User: What surface does this minibinder cover on its target, the flagellar protein FliS from Leptolinea?

Target: MYNQGQVYRKQEVQTATPLHLVIMAYDLAIRSCDQKDMVTALKAVSALRDALDYNYAEIAMNLLALYNWCLDCIRKQEYKQARQTLAELREAWVTIENQMNAPKAHPASTGVSMAVRTA

Starting design, 63 residues: VASKSSAGKSKEERREEIRRAGLQDVLDSIEAYVDELEDAEDEEGQERKRELEAFAEGIARAL

Here is the predicted structure of the unmutated complex.
Amino acid sequence: MYNQGQVYRKQEVQTATPLHLVIMAYDLAIRSCDQKDMVTALKAVSALRDALDYNYAEIAMNLLALYNWCLDCIRKQEYKQARQTLAELREAWVTIENQMNAPKAHPASTGVSMAVRTA
Amino acid sequence: VASKSSAGKSKEERREEIRRAGLQDVLDSIEAYVDELEDAEDEEGQERKRELEAFAEGIARAL
């Protein structure tokens, strides 16, 4: 039985949720597309693809197809189409994040795991 | 000439159709899971349904 026991207490790590890390990766991918930085854009979208959690298998498979399509666009230097798709998906994640942070009678503290696999 | 629009689709139009179809596929799969959770009576199932509905709402606004 392996026990990590380590707790990293960096200020940004302590405040970042898994969902917010996904949104930050989208922002990197989008910025890289705007700058036409193919290498960084491919790395960022590949990281999003590789981090998928297949707990909701059909959703994850459809996101995988979109990410692979975005990678194809970026390889062909068709940054506008990839950028637009990433921006639209980002807004979906932001919608969830905003609902998690809104003051409500029943605050939901559970993050959405379908986008990020825990190591 | 009334038919100056091309009979074939441009590369950009074809890419846009693929993009929107992909987003629609994600939305459809989310809605299928929401339908499976429609009769959930425990709090865990209801929470999952709310999260999926929020995600679907975000994607639907993009479409």
């Amino acid at each position: 039985m392996y026990n990590q026991g380590q707790v990293y207490r960096k200020q940004e790590v302590q405040t970042a949720t898994p969902l917010h890390l996904v949104i930050m990766a989208y922002d990197l991918a989008i910025r890289s597309c705007d700058q036409k930085d193919m290498v960084t854009a491919l790395k960022a979208v590949s990281a999003l693809r590789d981090a998928l959690d297949y707990n909701y298998a059909e959703i994850a498979m459809n996101l995988l197809a979109l990410y692979n399509w975005c990678l194809d666009c970026i390889r062909k230097q068709e940054y506008k189409q990839a950028r637009q798709t990433l921006a639209e998906l980002r807004e979906a994640w932001v919608t969830i994040e905003n609902q998690m942070n809104a003051p409500k009678a029943h605050p939901a503290s559970t993050g959405v795991s379908m986008a990020v696999r825990t190591a | 000439v009334a038919s100056k629009s091309s009979a074939g689709k441009s590369k950009e139009e074809r890419r846009e159709e693929i993009r929107r179809a992909g987003l629609q596929d994600v939305l459809d799969s989310i809605e299928a899971y929401v339908d499976e959770l429609e009769d959930a009576e425990d709090e865990e199932g209801q929470e999952r349904k709310r999260e999926l509905e929020a995600f679907a709402e975000g994607i639907a606004r993009a479409l």

Advisor: It covers a mostly helical face, where hydrophobic target residues such as I59, L66, W69, L89, W93 and I96 lie among polar and charged ones. The binder's first helix runs from target W69 to Y56, and its second lies over A92, W93 and I96. All the structures and binding outcomes discussed here come from computation, not measurement.

User: What does F55Y do to the starting design?

Advisor: The variant ranks far worse. Binder F55, in the second helix, rests against target A92, W93, I96 and M114, and with tyrosine there is no reliable bound pose. The added hydroxyl probably suits this nonpolar patch poorly, since burying it without a hydrogen-bond partner is costly.

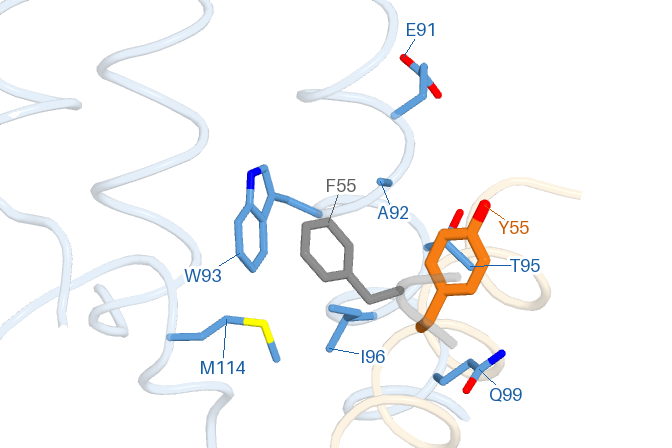
F55Y laid onto the earlier design's pose, with the old side chain gray, the new one orange, and target residues including A92, W93, I96 and M114 blue. Each close-up shows one of several predicted models, with close polar atoms joined by dashes; the text counts only contacts that most of the models share.

User: How about V26Y, G58K and A62P together?

Advisor: They are predicted to be very harmful, leaving the binder's placement uncertain. Before the change, V26 in the first helix meets target N62 and L63. In the second helix, G58 grazes target A92 and T95, and A62 sits against target E88. Tyrosine and lysine may crowd the interface, and proline may disturb the helix, but their effects cannot be separated.

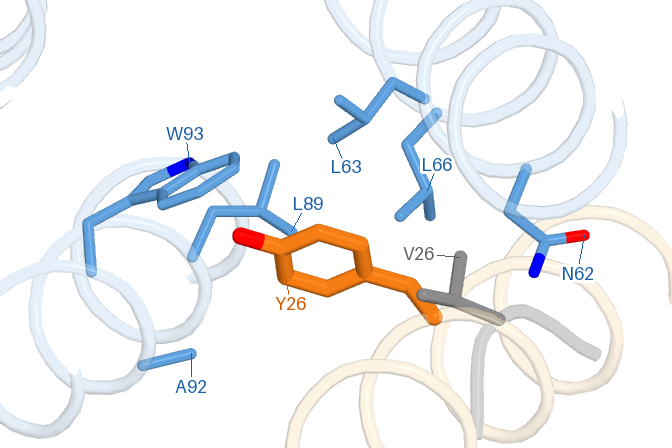
V26Y with target N62, L63, L66 and L89.

User: What happens with I18E?

Advisor: I18E ranks better, and this variant becomes the working design. The isoleucine, in the first helix, lies against target W69. Glutamate keeps that contact and adds a hydrogen bond to the same residue, while binder R15 gains contact with target C73. Tryptophan offers both a nonpolar ring and an NH donor, so glutamate plausibly suits it by supplying a short carbon chain tipped with an acceptor.

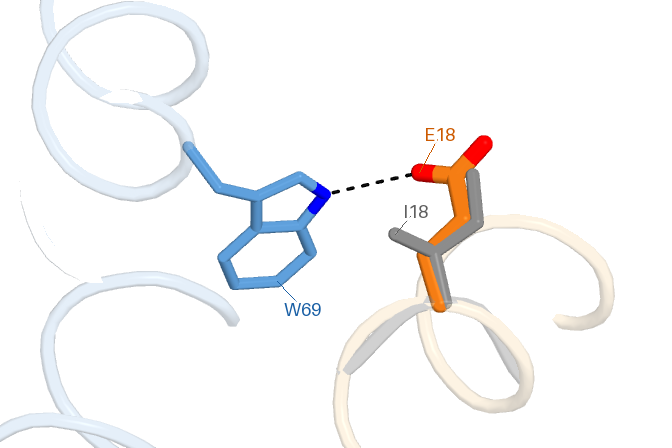
I18E beside target W69.

User: And R19Q, R48W and E51Y?

Advisor: That combination ranks far below the working design, with no dependable pose. Binder R19, in the first helix, lies along target W69, Q84 and T85 and forms a salt bridge with E88. In the second helix, R48 hydrogen-bonds to target Y56, and E51 brushes target I96 and a nearby loop. Glutamine cannot keep the salt bridge, which may matter, though the new aromatic side chains could also be responsible.

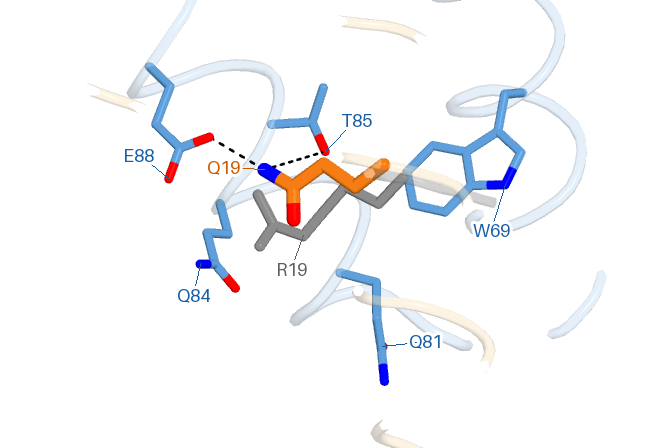
R19Q with target W69, Q84, T85 and E88.

User: What about R19L with I30L and L52I?

Advisor: This variant ranks far worse and cannot be placed with confidence. Leucine at binder position 19 removes the charge that pairs with target E88. The other substitutions keep hydrophobic character but move the side-chain branch, where binder I30 meets target I59 and binder L52 meets target Y56 and M114. Lost charge, altered shape or both could explain the drop.

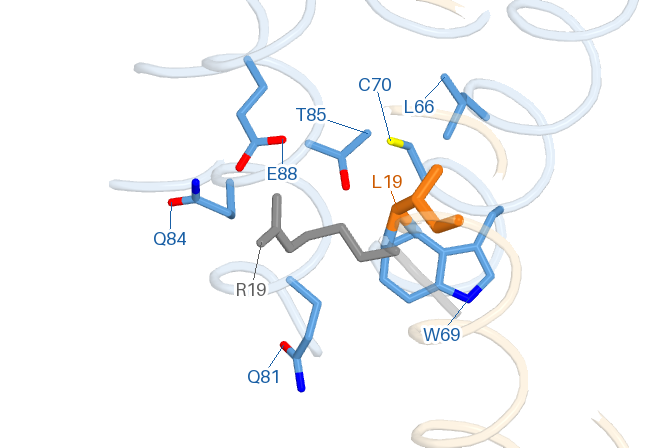
R19L with target L66, W69, T85 and E88.

User: How do D25E, S29A and E57Q fare?

Advisor: Together they are predicted to be strongly harmful, and no convincing pose emerges. In the working design, first-helix residues D25 and S29 hydrogen-bond to target N62, D25 through its backbone, and S29 also touches target E58 and I59. Binder E57 only skims target Q99. Losing the serine hydroxyl is a plausible cause, but it is not tested alone.

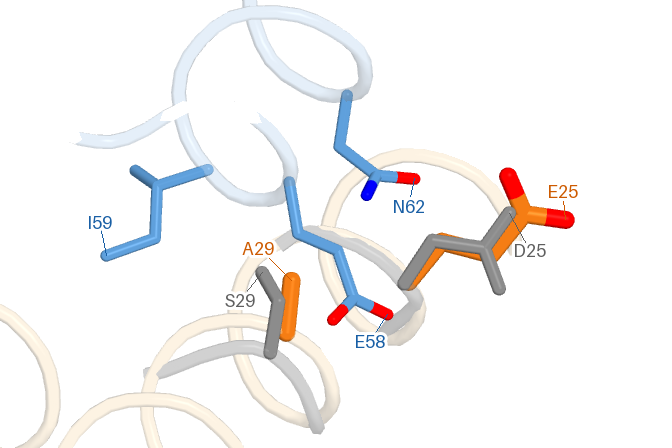
S29A and D25E with target E58, I59 and N62.

User: What comes of E47A, R48Y and F55S?

Advisor: The variant ranks much lower, and its pose is unreliable. These second-helix substitutions remove the salt bridge to target K104, replace the arginine that hydrogen-bonds to target Y56, and take the phenyl ring off the patch around target W93. Small, polar serine seems a poor cover for that patch, although the other substitutions may contribute.

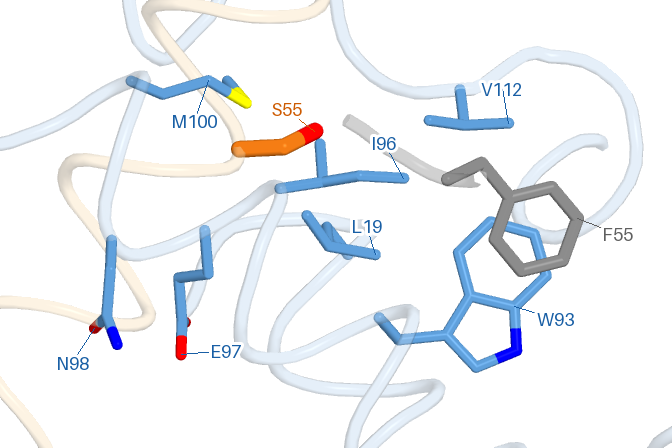
F55S laid onto the earlier design's pose, with target residues including W93, I96 and M100.

User: And E57D by itself?

Advisor: It is predicted to be harmless, ranking about the same, and the working design keeps E57. The glutamate, in the second helix, hardly reaches target Q99, and the shorter aspartate makes no consistent target contact. There is apparently little to lose here.

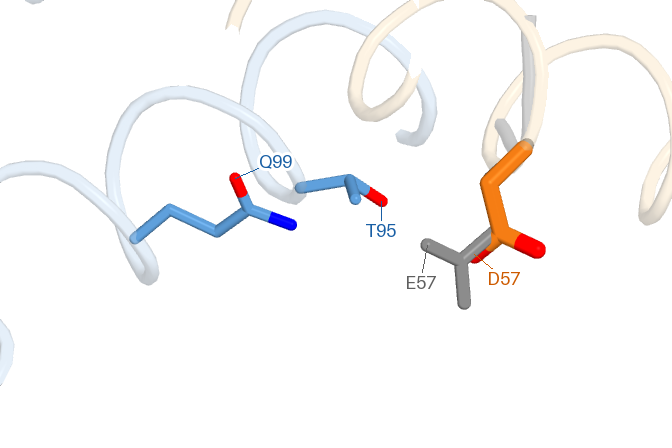
E57D with target T95 and Q99.

User: What does A62K do?

Advisor: A62K ranks far worse. Near the end of the second helix, lysine keeps alanine's contact with target E88 and adds a salt bridge to target E91, while binder E12 gains one to target K80. These contacts do not explain the drop, and they show that extra salt bridges need not improve a design.

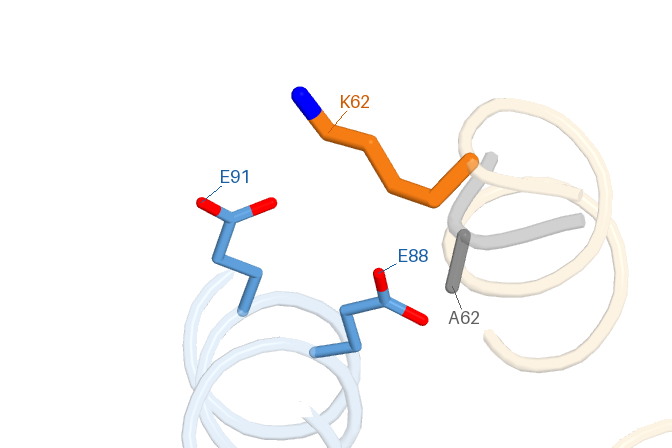
A62K with target E88 and E91.

User: How about E12D, R15Q and R50Q?

Advisor: The set ranks worse. Binder R15, in the first helix, touches target W69, C73 and Q81 and forms salt bridges with D72 and E78, whereas glutamine retains only W69 and Q81. Binder position 12 grazes target Q81 either way. The substitutions do relieve like-charge pairings, binder R15 with target K76 and binder R50 with target K104, and binder R48 gains packing against target Y56. The lost salt bridges may outweigh all that, though R15Q is not isolated.

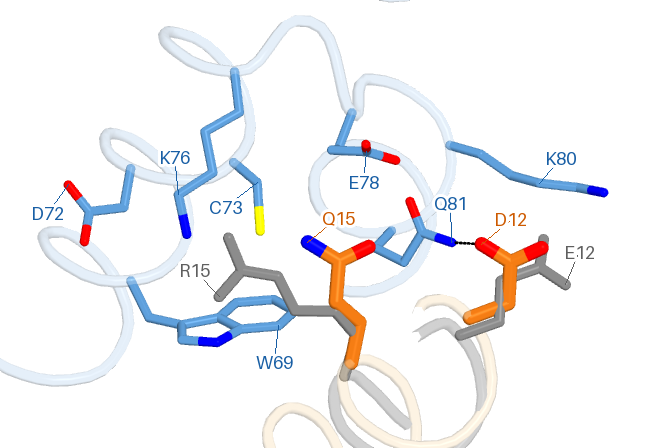
R15Q and E12D with target W69, D72, C73, E78 and Q81.

User: What if R50Q comes with E47R and L52V?

Advisor: That variant ranks far lower. Binder position 47 trades its salt bridge to target K104 for contact with A108, and binder Q50 only brushes target Q99. The shorter valine at 52 keeps target M114 but loses Y56, and binder R15 loses target C73 and Q81. Poorer charge pairing and thinner packing could both contribute.

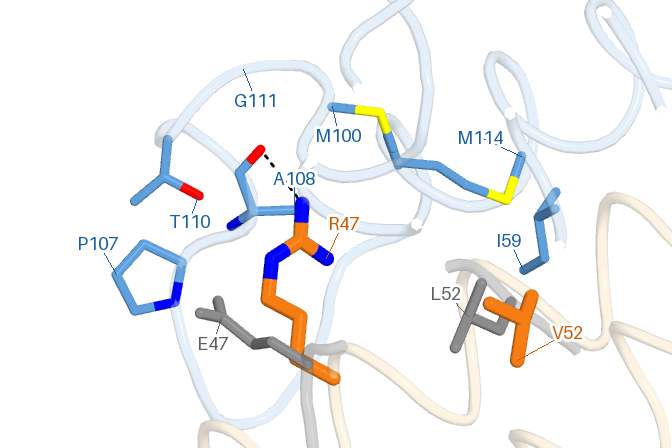
E47R and L52V with target residues including A108 and M114.

User: What is the result of Y33Q?

Advisor: Y33Q is predicted to be helpful and joins I18E in the working design. At this first-helix position, both tyrosine and glutamine lie against target Y56 and I59, and elsewhere binder F55 loses contact with target M114. The contacts offer no clear reason for the gain. A slimmer, more flexible side chain may simply fit this edge of the site more easily.

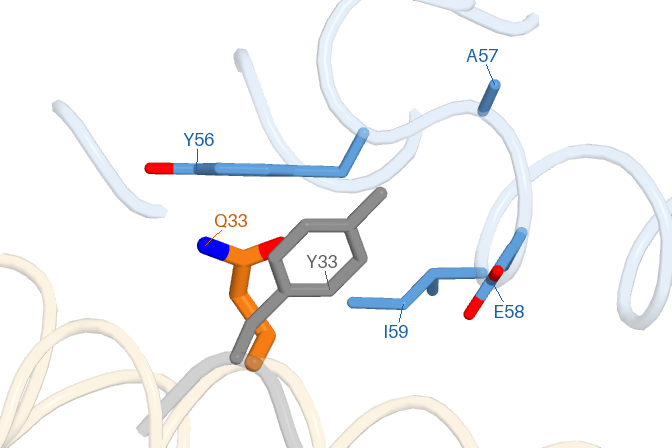
Y33Q with target Y56, A57, E58 and I59.

User: And I30F, E51I and A62M?

Advisor: These rank far worse, giving no trustworthy pose. In the working design, binder I30 meets target I59, binder E51 meets target I96, and binder A62 meets target E88. Phenylalanine and methionine might be too bulky for their sites. That would fit the A62K result, but no single substitution can be blamed.

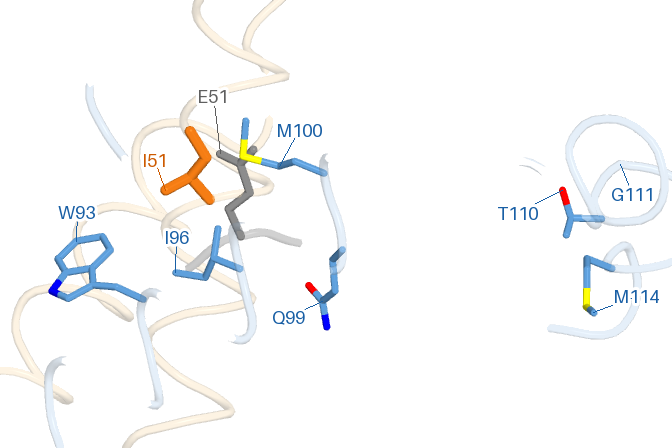
E51I with target W93, I96, Q99 and M114.

User: What about D25E, I30T and G58P?

Advisor: The variant ranks higher, so all three enter the working design. Binder G58 scarcely reaches target A92, whereas proline sits against E91, A92 and T95. Nearby, binder A54 gains contact with target T95 and I96, and binder F55 regains target M114. In the first helix, E25 keeps the packing and backbone hydrogen bond to target N62, while T30 only grazes target I59. Proline often disrupts helices, but here its compact ring may fill space that glycine leaves empty. The credit still belongs to the set.

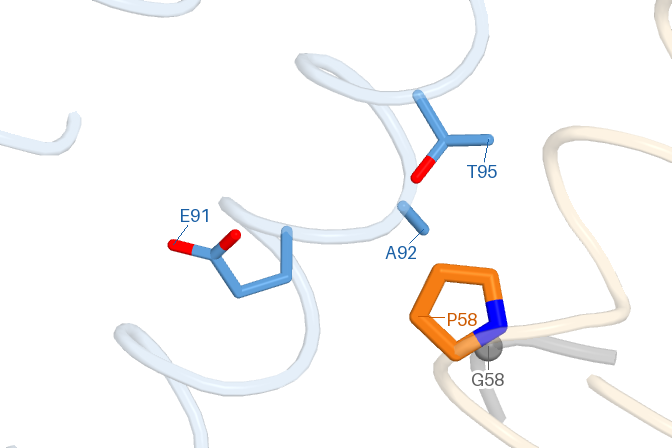
G58P with target E91, A92 and T95.

User: What does Q33Y do in this background?

Advisor: Restoring tyrosine is predicted to be very harmful, so Q33 stays. Either side chain touches target Y56, and binder R15 loses target C73, which hardly accounts for so large a drop. Still, the preference for glutamine over tyrosine holds in both backgrounds.

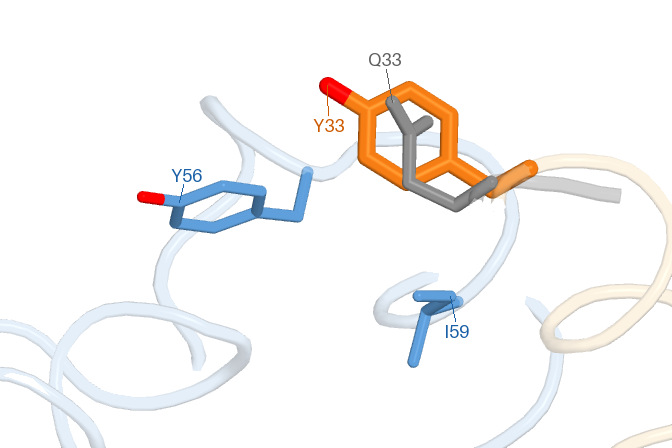
Q33Y with target Y56 and I59.

User: How do R48A, R50E and E51I fare?

Advisor: They rank about level with the working design and are not carried forward. Binder positions 48 and 51 lose their hydrogen bonds to target S113, but isoleucine maintains contact with target I96. Binder position 50 still skims target Q99, and binder T30 gains packing against target I59. The bonds to that target loop seem dispensable, unless the other changes compensate.

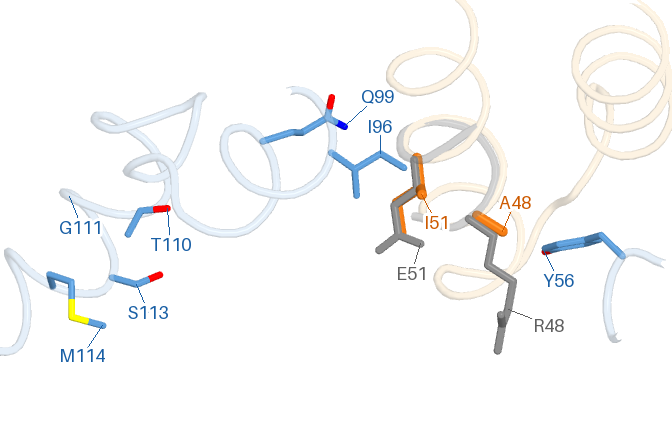
E51I and R48A with target Y56, I96, S113 and M114.

User: Which design ranks best overall?

Advisor: The working design, carrying I18E, D25E, I30T, Y33Q and G58P. It ranks far better than the start, and its interface is predicted with confidence.

Final design: VASKSSAGKSKEERREEERRAGLQEVLDSTEAQVDELEDAEDEEGQERKRELEAFAEPIARAL

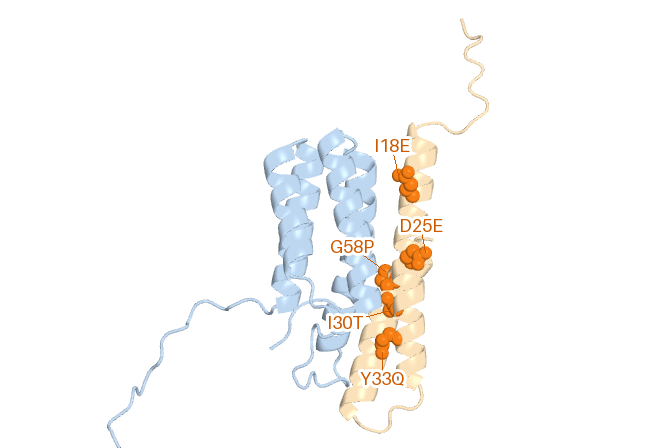
The whole final complex, with the target pale blue, the binder pale orange, and side chains that differ from the start as orange spheres.

User: What does this target want from a binder?

Advisor: The predictions favor a nonpolar center bordered by well-placed polar groups. In the center, they favor phenylalanine at binder position 55, against target A92, W93, I96 and M114. Aliphatic side chains accompany it: binder L23 on target L66 and L89, binder V26 on target L63, and binder L52 on target Y56 and M114. Their roles are inferred from contacts, since none is changed alone.

Along the first helix, single substitutions support glutamate at 18, hydrogen-bonding to target W69, and glutamine at 33, beside target Y56. With less direct evidence, the predictions favor arginines at binder 15 and 19, facing target D72, E78 and E88, and serine at binder 29, bonding to target N62. Binder P58 is favored in company with E25 and T30.

They disfavor tyrosine at binder 33 or 55 and lysine at 62, where the small alanine ranks much better. Combinations that remove binder R15 or R19, or reshape L52, also rank lower. There appears to be more freedom at binder position 57 and, in the final background, at 48, 50 and 51.